User: What surface of the target does this nanobody cover? The target is a putative membrane protein from Clostridia, possibly one domain of it.

Target: MSEVSSIGDILAVIVLEEAKSKVAGGAPIFIVWDREEQEKLALLLSRILKAMAHDLENGVFILTRH

Starting nanobody: QVQLQESGGGLVQAGGSLRLSCAGSGRTSGILSMAWFRQAPGKEREFVSSITLAFNILVYRDSVKGRFTIARDNAANAVYLQMNSLKPEDTAVYYCAASQINDKQLYWGQGTQVTVSS

Predicted complex (target, then binder):
Amino acid sequence: MSEVSSIGDILAVIVLEEAKSKVAGGAPIFIVWDREEQEKLALLLSRILKAMAHDLENGVFILTRH
Amino acid sequence: QVQLQESGGGLVQAGGSLRLSCAGSGRTSGILSMAWFRQAPGKEREFVSSITLAFNILVYRDSVKGRFTIARDNAANAVYLQMNSLKPEDTAVYYCAASQINDKQLYWGQGTQVTVSS
């Protein structure tokens, strides 16, 4: 995952509970139960962390430093 | 580890109401989100409702919107599910579940039976 350093550090990962096996690493991991919760939390955390949210379309969102 | 205990299940007539409670005990720090799931005999477990505790993000399965309300209790790591206008199709074992920040382990209660008679 060092290959994502050119777009910024990963600050957090928000993952649906059924996709929790798809994530690993040192960034904070937030497991949520459904898509609506995931989207709302991503928006709130992006504002709090001044980050960009990226939907990976596999049950995972990542937040990167702007 | 956190332990979850459901309460409030029972038998109720169609159109009636029940309130389920889920309390976390033990290691409760860092709980991010709590959810209710349900499973009827012969069916897959299905999502009912969730709340992200620190942000009060509320989510409902479409079939229960307007009838069920999830809310946090006065205790920071406890939630309840107010179920109104109950229908026979709401009959199921209801499970409370929790997730914690940075912990891939999910925590489940043992379930409480809700039976809605016609």

Advisor: It covers a target strand from Ile29 to Val32, the loop bearing Trp33, and a helix face from Glu36 to Ile48, and also reaches Lys20 and Val23. Numbering is sequential along each chain, not by an antibody scheme. All structures and binding effects here are predictions, not measurements, and may be mistaken.

User: What does the first trial, lysine in place of Gln100 in CDR3, do?

Advisor: It outperforms the start by a wide margin in silico and is carried forward. Either residue only grazes target Ile29. Binder Lys104 trades packing on target Ile31 for Ile29, but the contacts don't explain so large a gain.

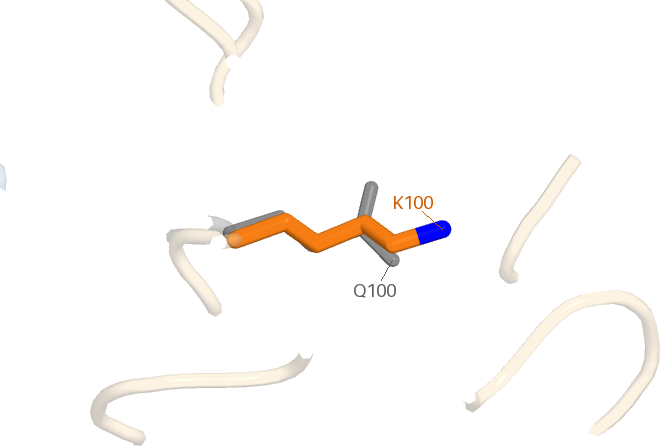
Lysine (orange) in place of Gln100 (gray), with target residues, otherwise blue, too distant to be drawn. In every panel, a dashed line is a polar contact in that particular model; the text follows the consensus of the predictions, so the two can differ.

User: What about asparagine in place of Ser50 in CDR2, with leucine in place of Ser99 and isoleucine in place of Asn102 in CDR3?

Advisor: Together they greatly underperform the best design so far, and no reliable pose emerges. The original residues hydrogen-bond to target Glu37, the Ile31 backbone and the Ile29 backbone, respectively. Losing polar contacts may matter, but no single edit can be blamed.

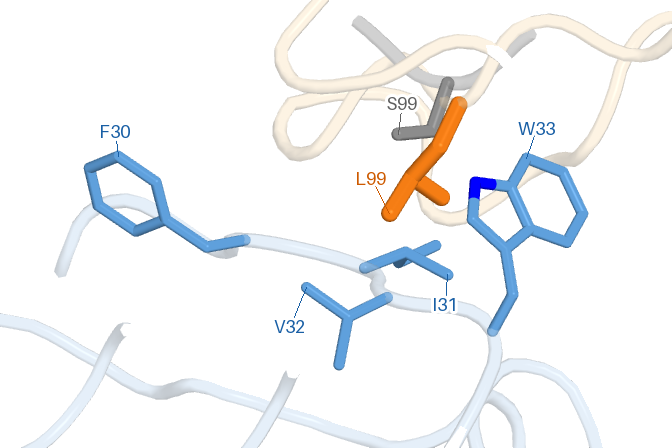
Leucine in place of Ser99, overlaid on the earlier pose beside target Phe30 to Trp33.

User: And threonine in place of Ser99, alone?

Advisor: It underperforms heavily in silico. Serine bonds to the target's Ile31 backbone while resting against Ile31 and Trp33. Threonine keeps a hydroxyl yet yields no dependable pose, suggesting there is no room for its extra methyl group.

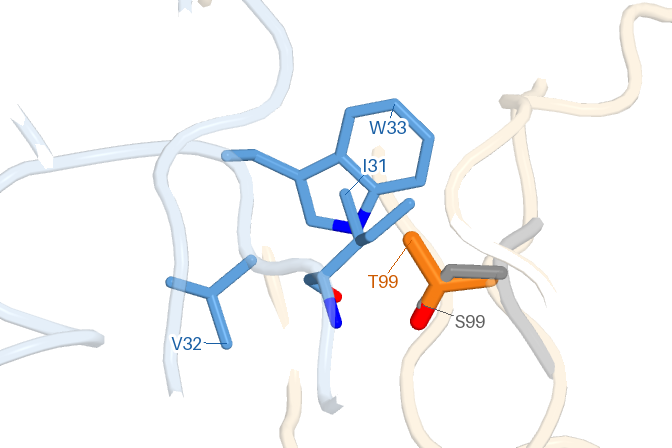
Threonine in place of Ser99, overlaid on the earlier pose near target Ile31, Val32 and Trp33.

User: How does serine in place of Phe55 in CDR2 fare?

Advisor: This variant underperforms by a long way and cannot be placed with confidence. The phenylalanine ring lies against Leu41 and Leu44 of the target helix, a greasy patch that a small polar side chain probably cannot cover.

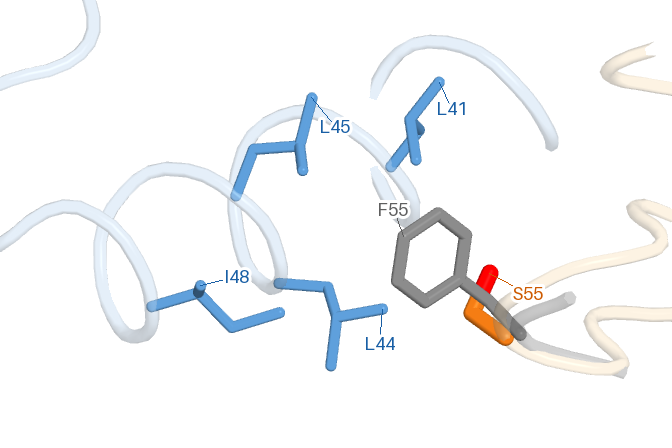
Serine in place of Phe55, overlaid on the earlier pose by target Leu41, Leu44, Leu45 and Ile48.

User: What happens with tryptophan in place of Ser33 in CDR1?

Advisor: In silico, it underperforms severely. The binder's serine hydrogen-bonds to target Trp33 and Glu37, whereas the variant has no trustworthy pose. A bulky indole likely overfills this polar spot.

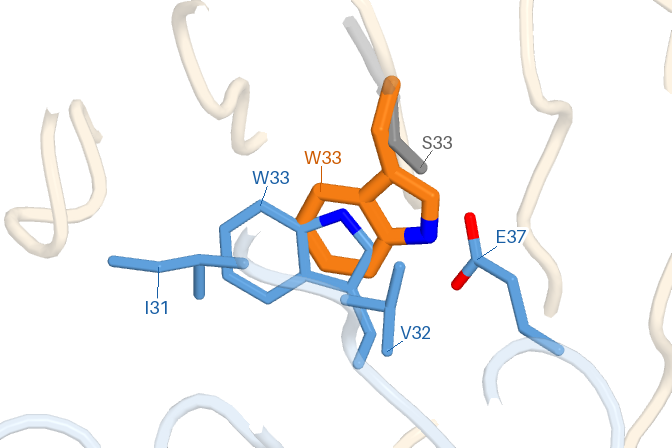
Tryptophan in place of Ser33, overlaid on the earlier pose among target Ile31, Val32, Trp33 and Glu37.

User: And next door, leucine in place of Met34?

Advisor: It also underperforms greatly. Neither side chain has much contact with target Trp33, but the pose shifts, and binder Ser33 loses its bond to target Glu37 and Ser99 its packing on target Ile31. This position usually faces the nanobody's core, so methionine may support the interface from behind.

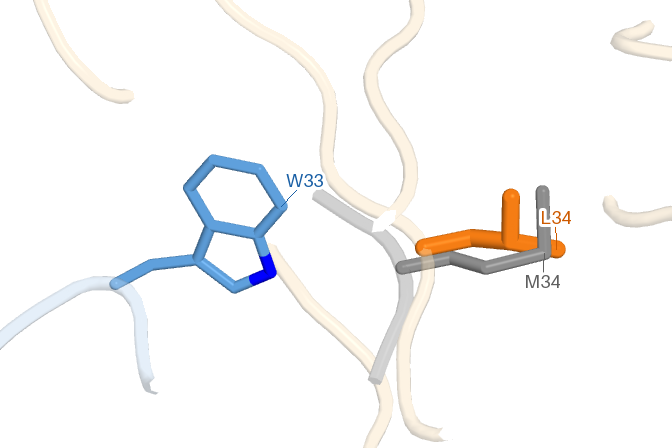
Leucine in place of Met34, near target Trp33.

User: What does tryptophan in place of Asn102 do?

Advisor: It underperforms the best design so far. The main chain still pairs with target Ile29, and the ring lies on target Ala27 and Pro28, but asparagine's side-chain bond to the Ile29 backbone disappears. The added packing apparently doesn't repay that loss.

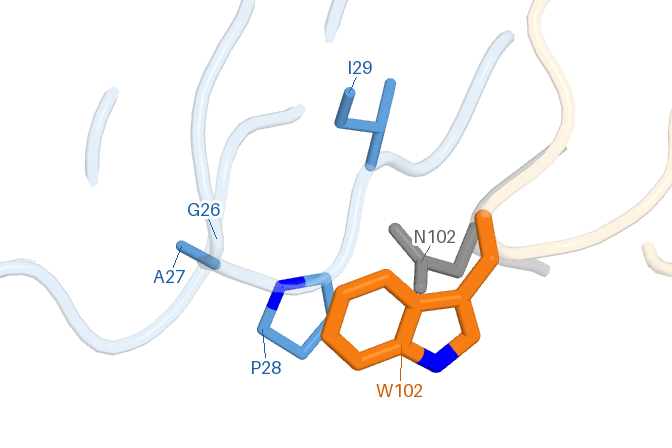
Tryptophan in place of Asn102, alongside target Gly26 to Ile29.

User: How about glycine in place of Ala35 in CDR1?

Advisor: The design underperforms by a large margin. Alanine's methyl presses on target Trp33, which glycine hardly reaches, and binder Ser33 loses its hydrogen bond to that tryptophan. Even this small group seems important for seating the ring.

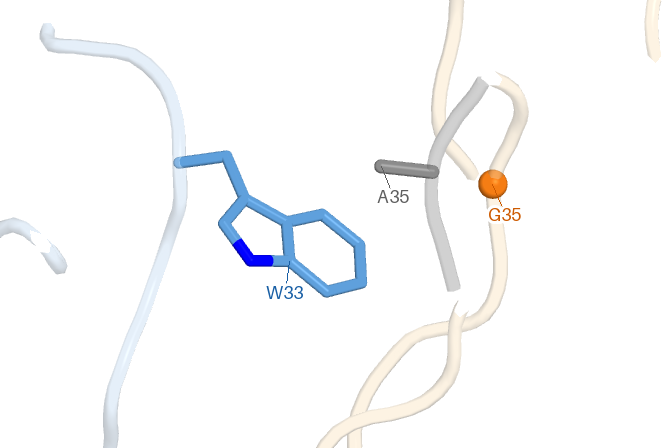
Glycine in place of Ala35, beside target Trp33.

User: And valine in place of Ile57 in CDR2?

Advisor: Valine strongly underperforms in silico. Isoleucine leans on target Lys40 and Leu41, while the shorter chain meets Glu37 and Lys40. Losing the hydrophobic Leu41 contact may contribute, as may binder Ser99 coming off target Trp33.

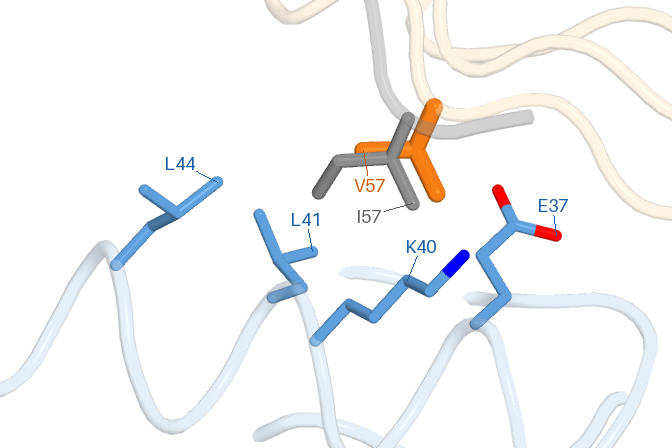
Valine in place of Ile57, facing target Glu37, Lys40, Leu41 and Leu44.

User: What comes of proline in place of Ala35?

Advisor: It underperforms drastically, with no credible pose to preserve alanine's contact with target Trp33. Proline lacks an amide hydrogen and constrains the backbone, so it may distort the surface that holds the ring.

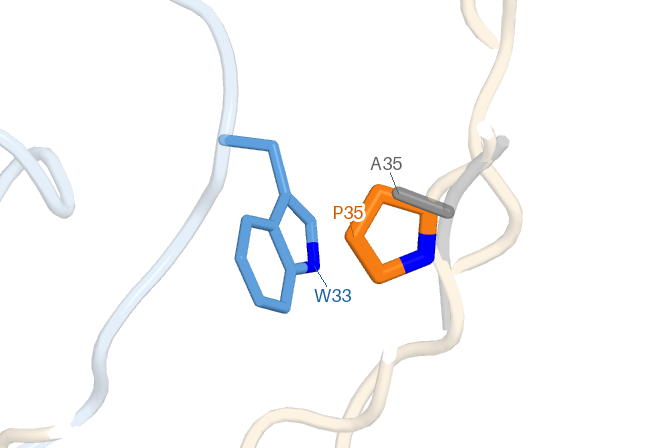
Proline in place of Ala35, overlaid on the earlier pose next to target Trp33.

User: What about serine in place of Leu106 in CDR3?

Advisor: This edit outperforms the best design so far in silico and is kept. Leucine nestles against target Lys20, Ile31 and Trp33; serine instead hydrogen-bonds to target Glu17 and Lys20. A hydroxyl seems to suit this charged edge better than a hydrocarbon.

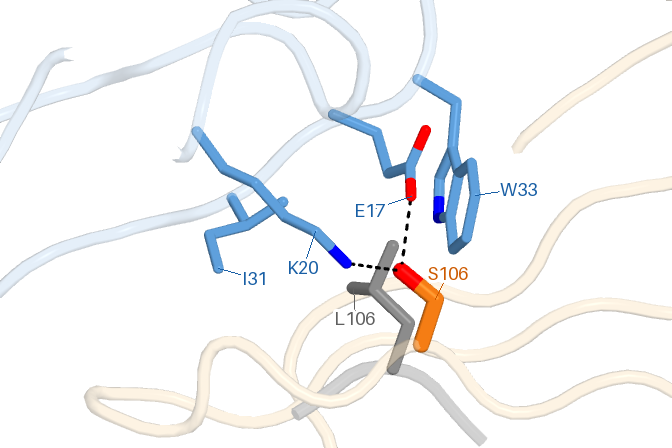
Serine in place of Leu106, with target Glu17, Lys20, Ile31 and Trp33.

User: And asparagine in place of Ser33, valine in place of Thr52 and leucine in place of Lys104, one in each CDR?

Advisor: The combination outperforms in silico, so all three edits are carried forward. Asn33 keeps the side-chain bonds to target Trp33 and Glu37 and adds one to the Ile31 backbone. Val52 rests on target Glu37, where threonine makes a hydrogen bond. Leu104 gives up lysine's side-chain bonds to the target backbone at Lys20 and Val23 and lies against Ile29. The trial doesn't reveal which edit helps.

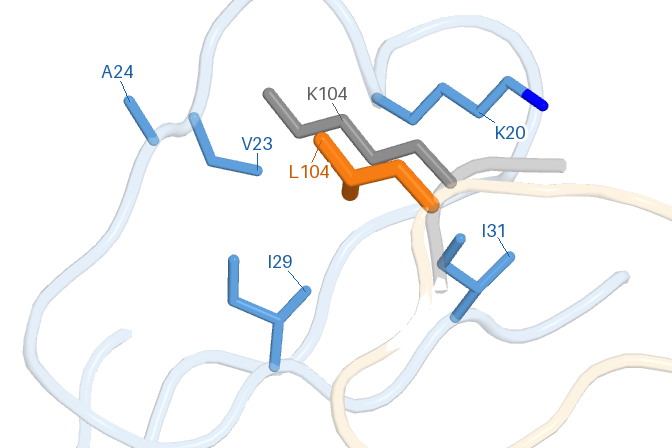
Leucine in place of Lys104, near target Lys20, Val23, Ile29 and Ile31.

User: How does glycine in place of Ser106 compare?

Advisor: It underperforms sharply. The bonds to target Glu17 and Lys20 vanish, no lasting contact replaces them, and the pose moves. Serine's advantage over leucine therefore probably comes from its hydroxyl and not merely its smaller size.

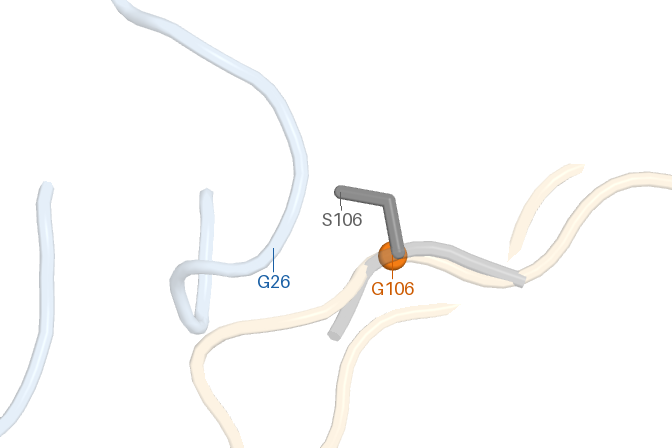
Glycine in place of Ser106 near target Gly26, with the old binder overlaid on the new pose.

User: What does valine in place of Ser50 do?

Advisor: It roughly matches the best design so far in silico, and serine stays. A hydrogen bond to target Glu37 becomes packing against the same residue, so that bond appears replaceable.

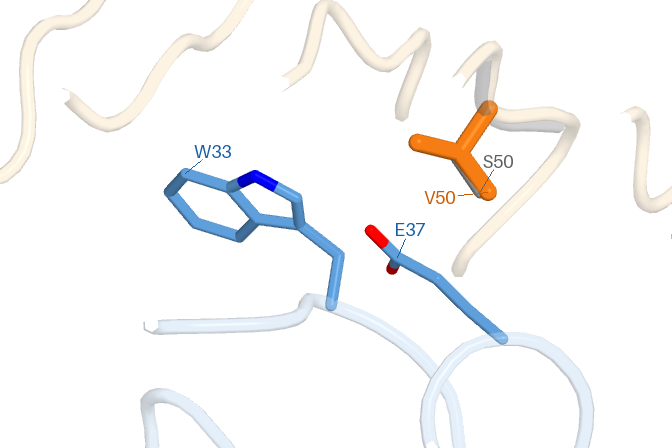
Valine in place of Ser50, beside target Trp33 and Glu37.

User: And aspartate in place of Ser50?

Advisor: Aspartate underperforms by a wide margin and leaves the pose uncertain. It would put a carboxylate where serine bonds to target Glu37. Since similarly sized valine is tolerated, charge repulsion is the likely cause.

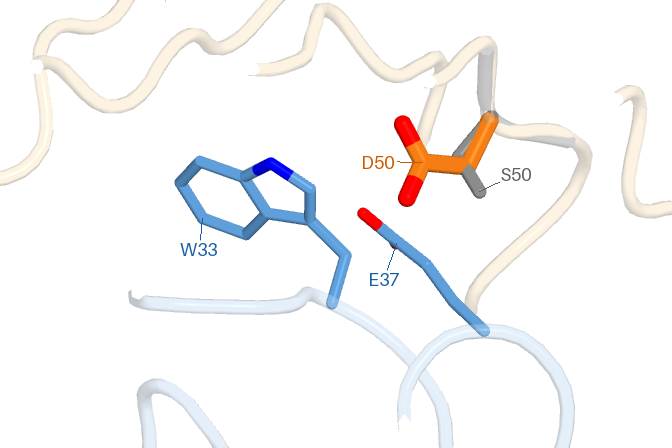
Aspartate in place of Ser50, overlaid on the earlier pose by target Trp33 and Glu37.

User: What happens with leucine in place of Ala97 in CDR3?

Advisor: The variant underperforms in silico. Both residues touch target Trp33, but with leucine, binder Asn33 loses its bond to that tryptophan and Ser99 its packing on target Ile31. The bulk may unsettle these neighbours, despite a new salt bridge from binder Lys65 to target Glu36.

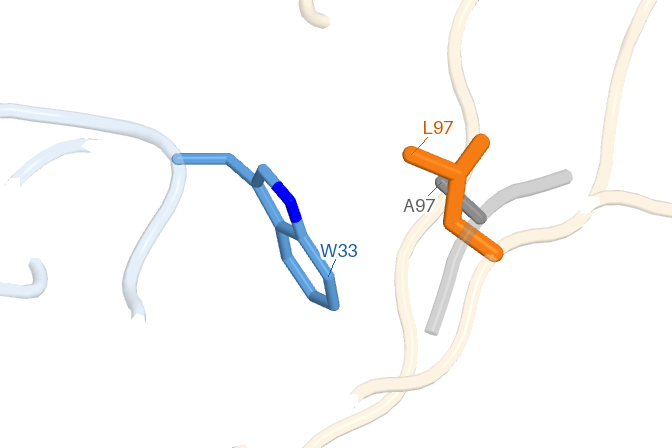
Leucine in place of Ala97, next to target Trp33.

User: How about aspartate in place of Val59 in CDR2?

Advisor: It greatly underperforms the best design so far. Valine sits against target Asp34, Glu36 and Glu37. Aspartate brings a negative charge close to the first two, which probably repel it, and binder Trp108 also loses touch with target Trp33.

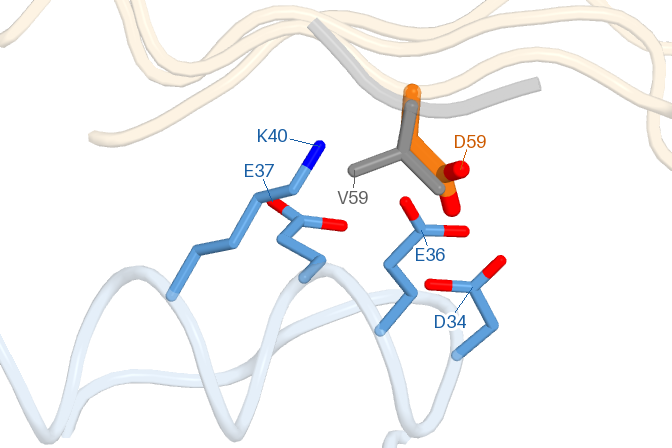
Aspartate in place of Val59, among target Asp34, Glu36, Glu37 and Lys40.

User: And glycine in place of Ala97, arginine in place of Asn102 and methionine in place of Leu104?

Advisor: As a set, they underperform in silico. Gly97 nearly loses contact with target Trp33. Arg102 meets target Pro28 but lacks asparagine's side-chain bond to the Ile29 backbone. Met104 retains leucine's contacts and adds packing on target Lys20. Either loss could matter, but the effects can't be separated.

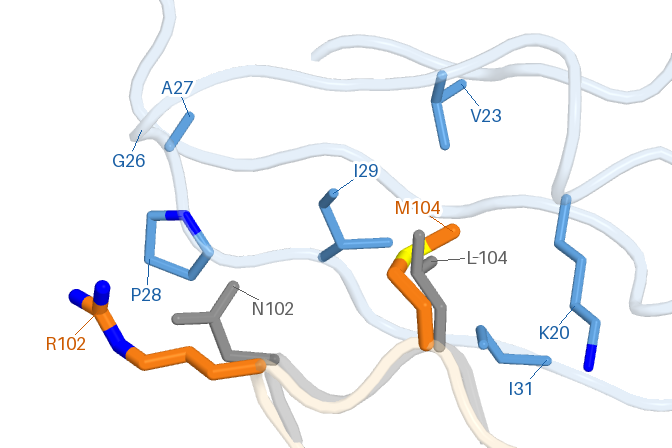
Methionine in place of Leu104 and arginine in place of Asn102, near target Lys20, Pro28 and Ile29.

User: What does tyrosine in place of Ala98 in CDR3 do?

Advisor: It underperforms, so alanine stays. Both only brush target Trp33, and binder Ser106 gains a contact with that residue. The contacts don't account for the drop.

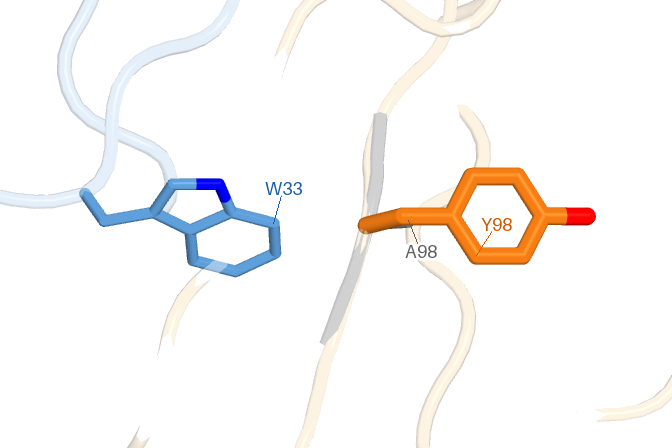
Tyrosine in place of Ala98, near target Trp33.

User: Which design is best overall?

Advisor: It is the one carrying Asn33, Val52, Lys100, Leu104 and Ser106. It far outperforms the start in silico, and its interface is predicted with confidence.

Final nanobody: QVQLQESGGGLVQAGGSLRLSCAGSGRTSGILNMAWFRQAPGKEREFVSSIVLAFNILVYRDSVKGRFTIARDNAANAVYLQMNSLKPEDTAVYYCAASKINDLQSYWGQGTQVTVSS

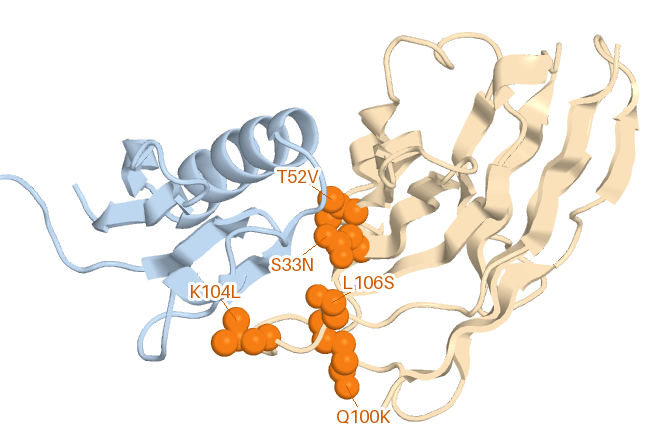
The final complex, with the target pale blue, the binder pale orange and the side chains that differ from the start as orange spheres.

User: So what does this target want from a binder?

Advisor: The predictions favor a snug pocket for target Trp33, built from the binder's Phe37, Phe47 and Trp108, with alanines at 35 and 97. Along the target strand, they favor compact polar side chains that bond to its backbone, as binder Asn33, Ser99 and Asn102 do. The helix's leucines suit sizeable hydrophobic residues such as binder Phe55 and Ile57, while target Glu17 and Lys20 suit a serine at binder position 106. Binder Met34, Ala98 and Lys100 are preferred too, despite making little direct contact.

For predicted binding, avoid negative charge at binder positions 50 and 59, which face the target's acidic patch. Also avoid a large ring at 33, extra bulk at 97 to 99, proline at 35, and glycine at 35 or 106.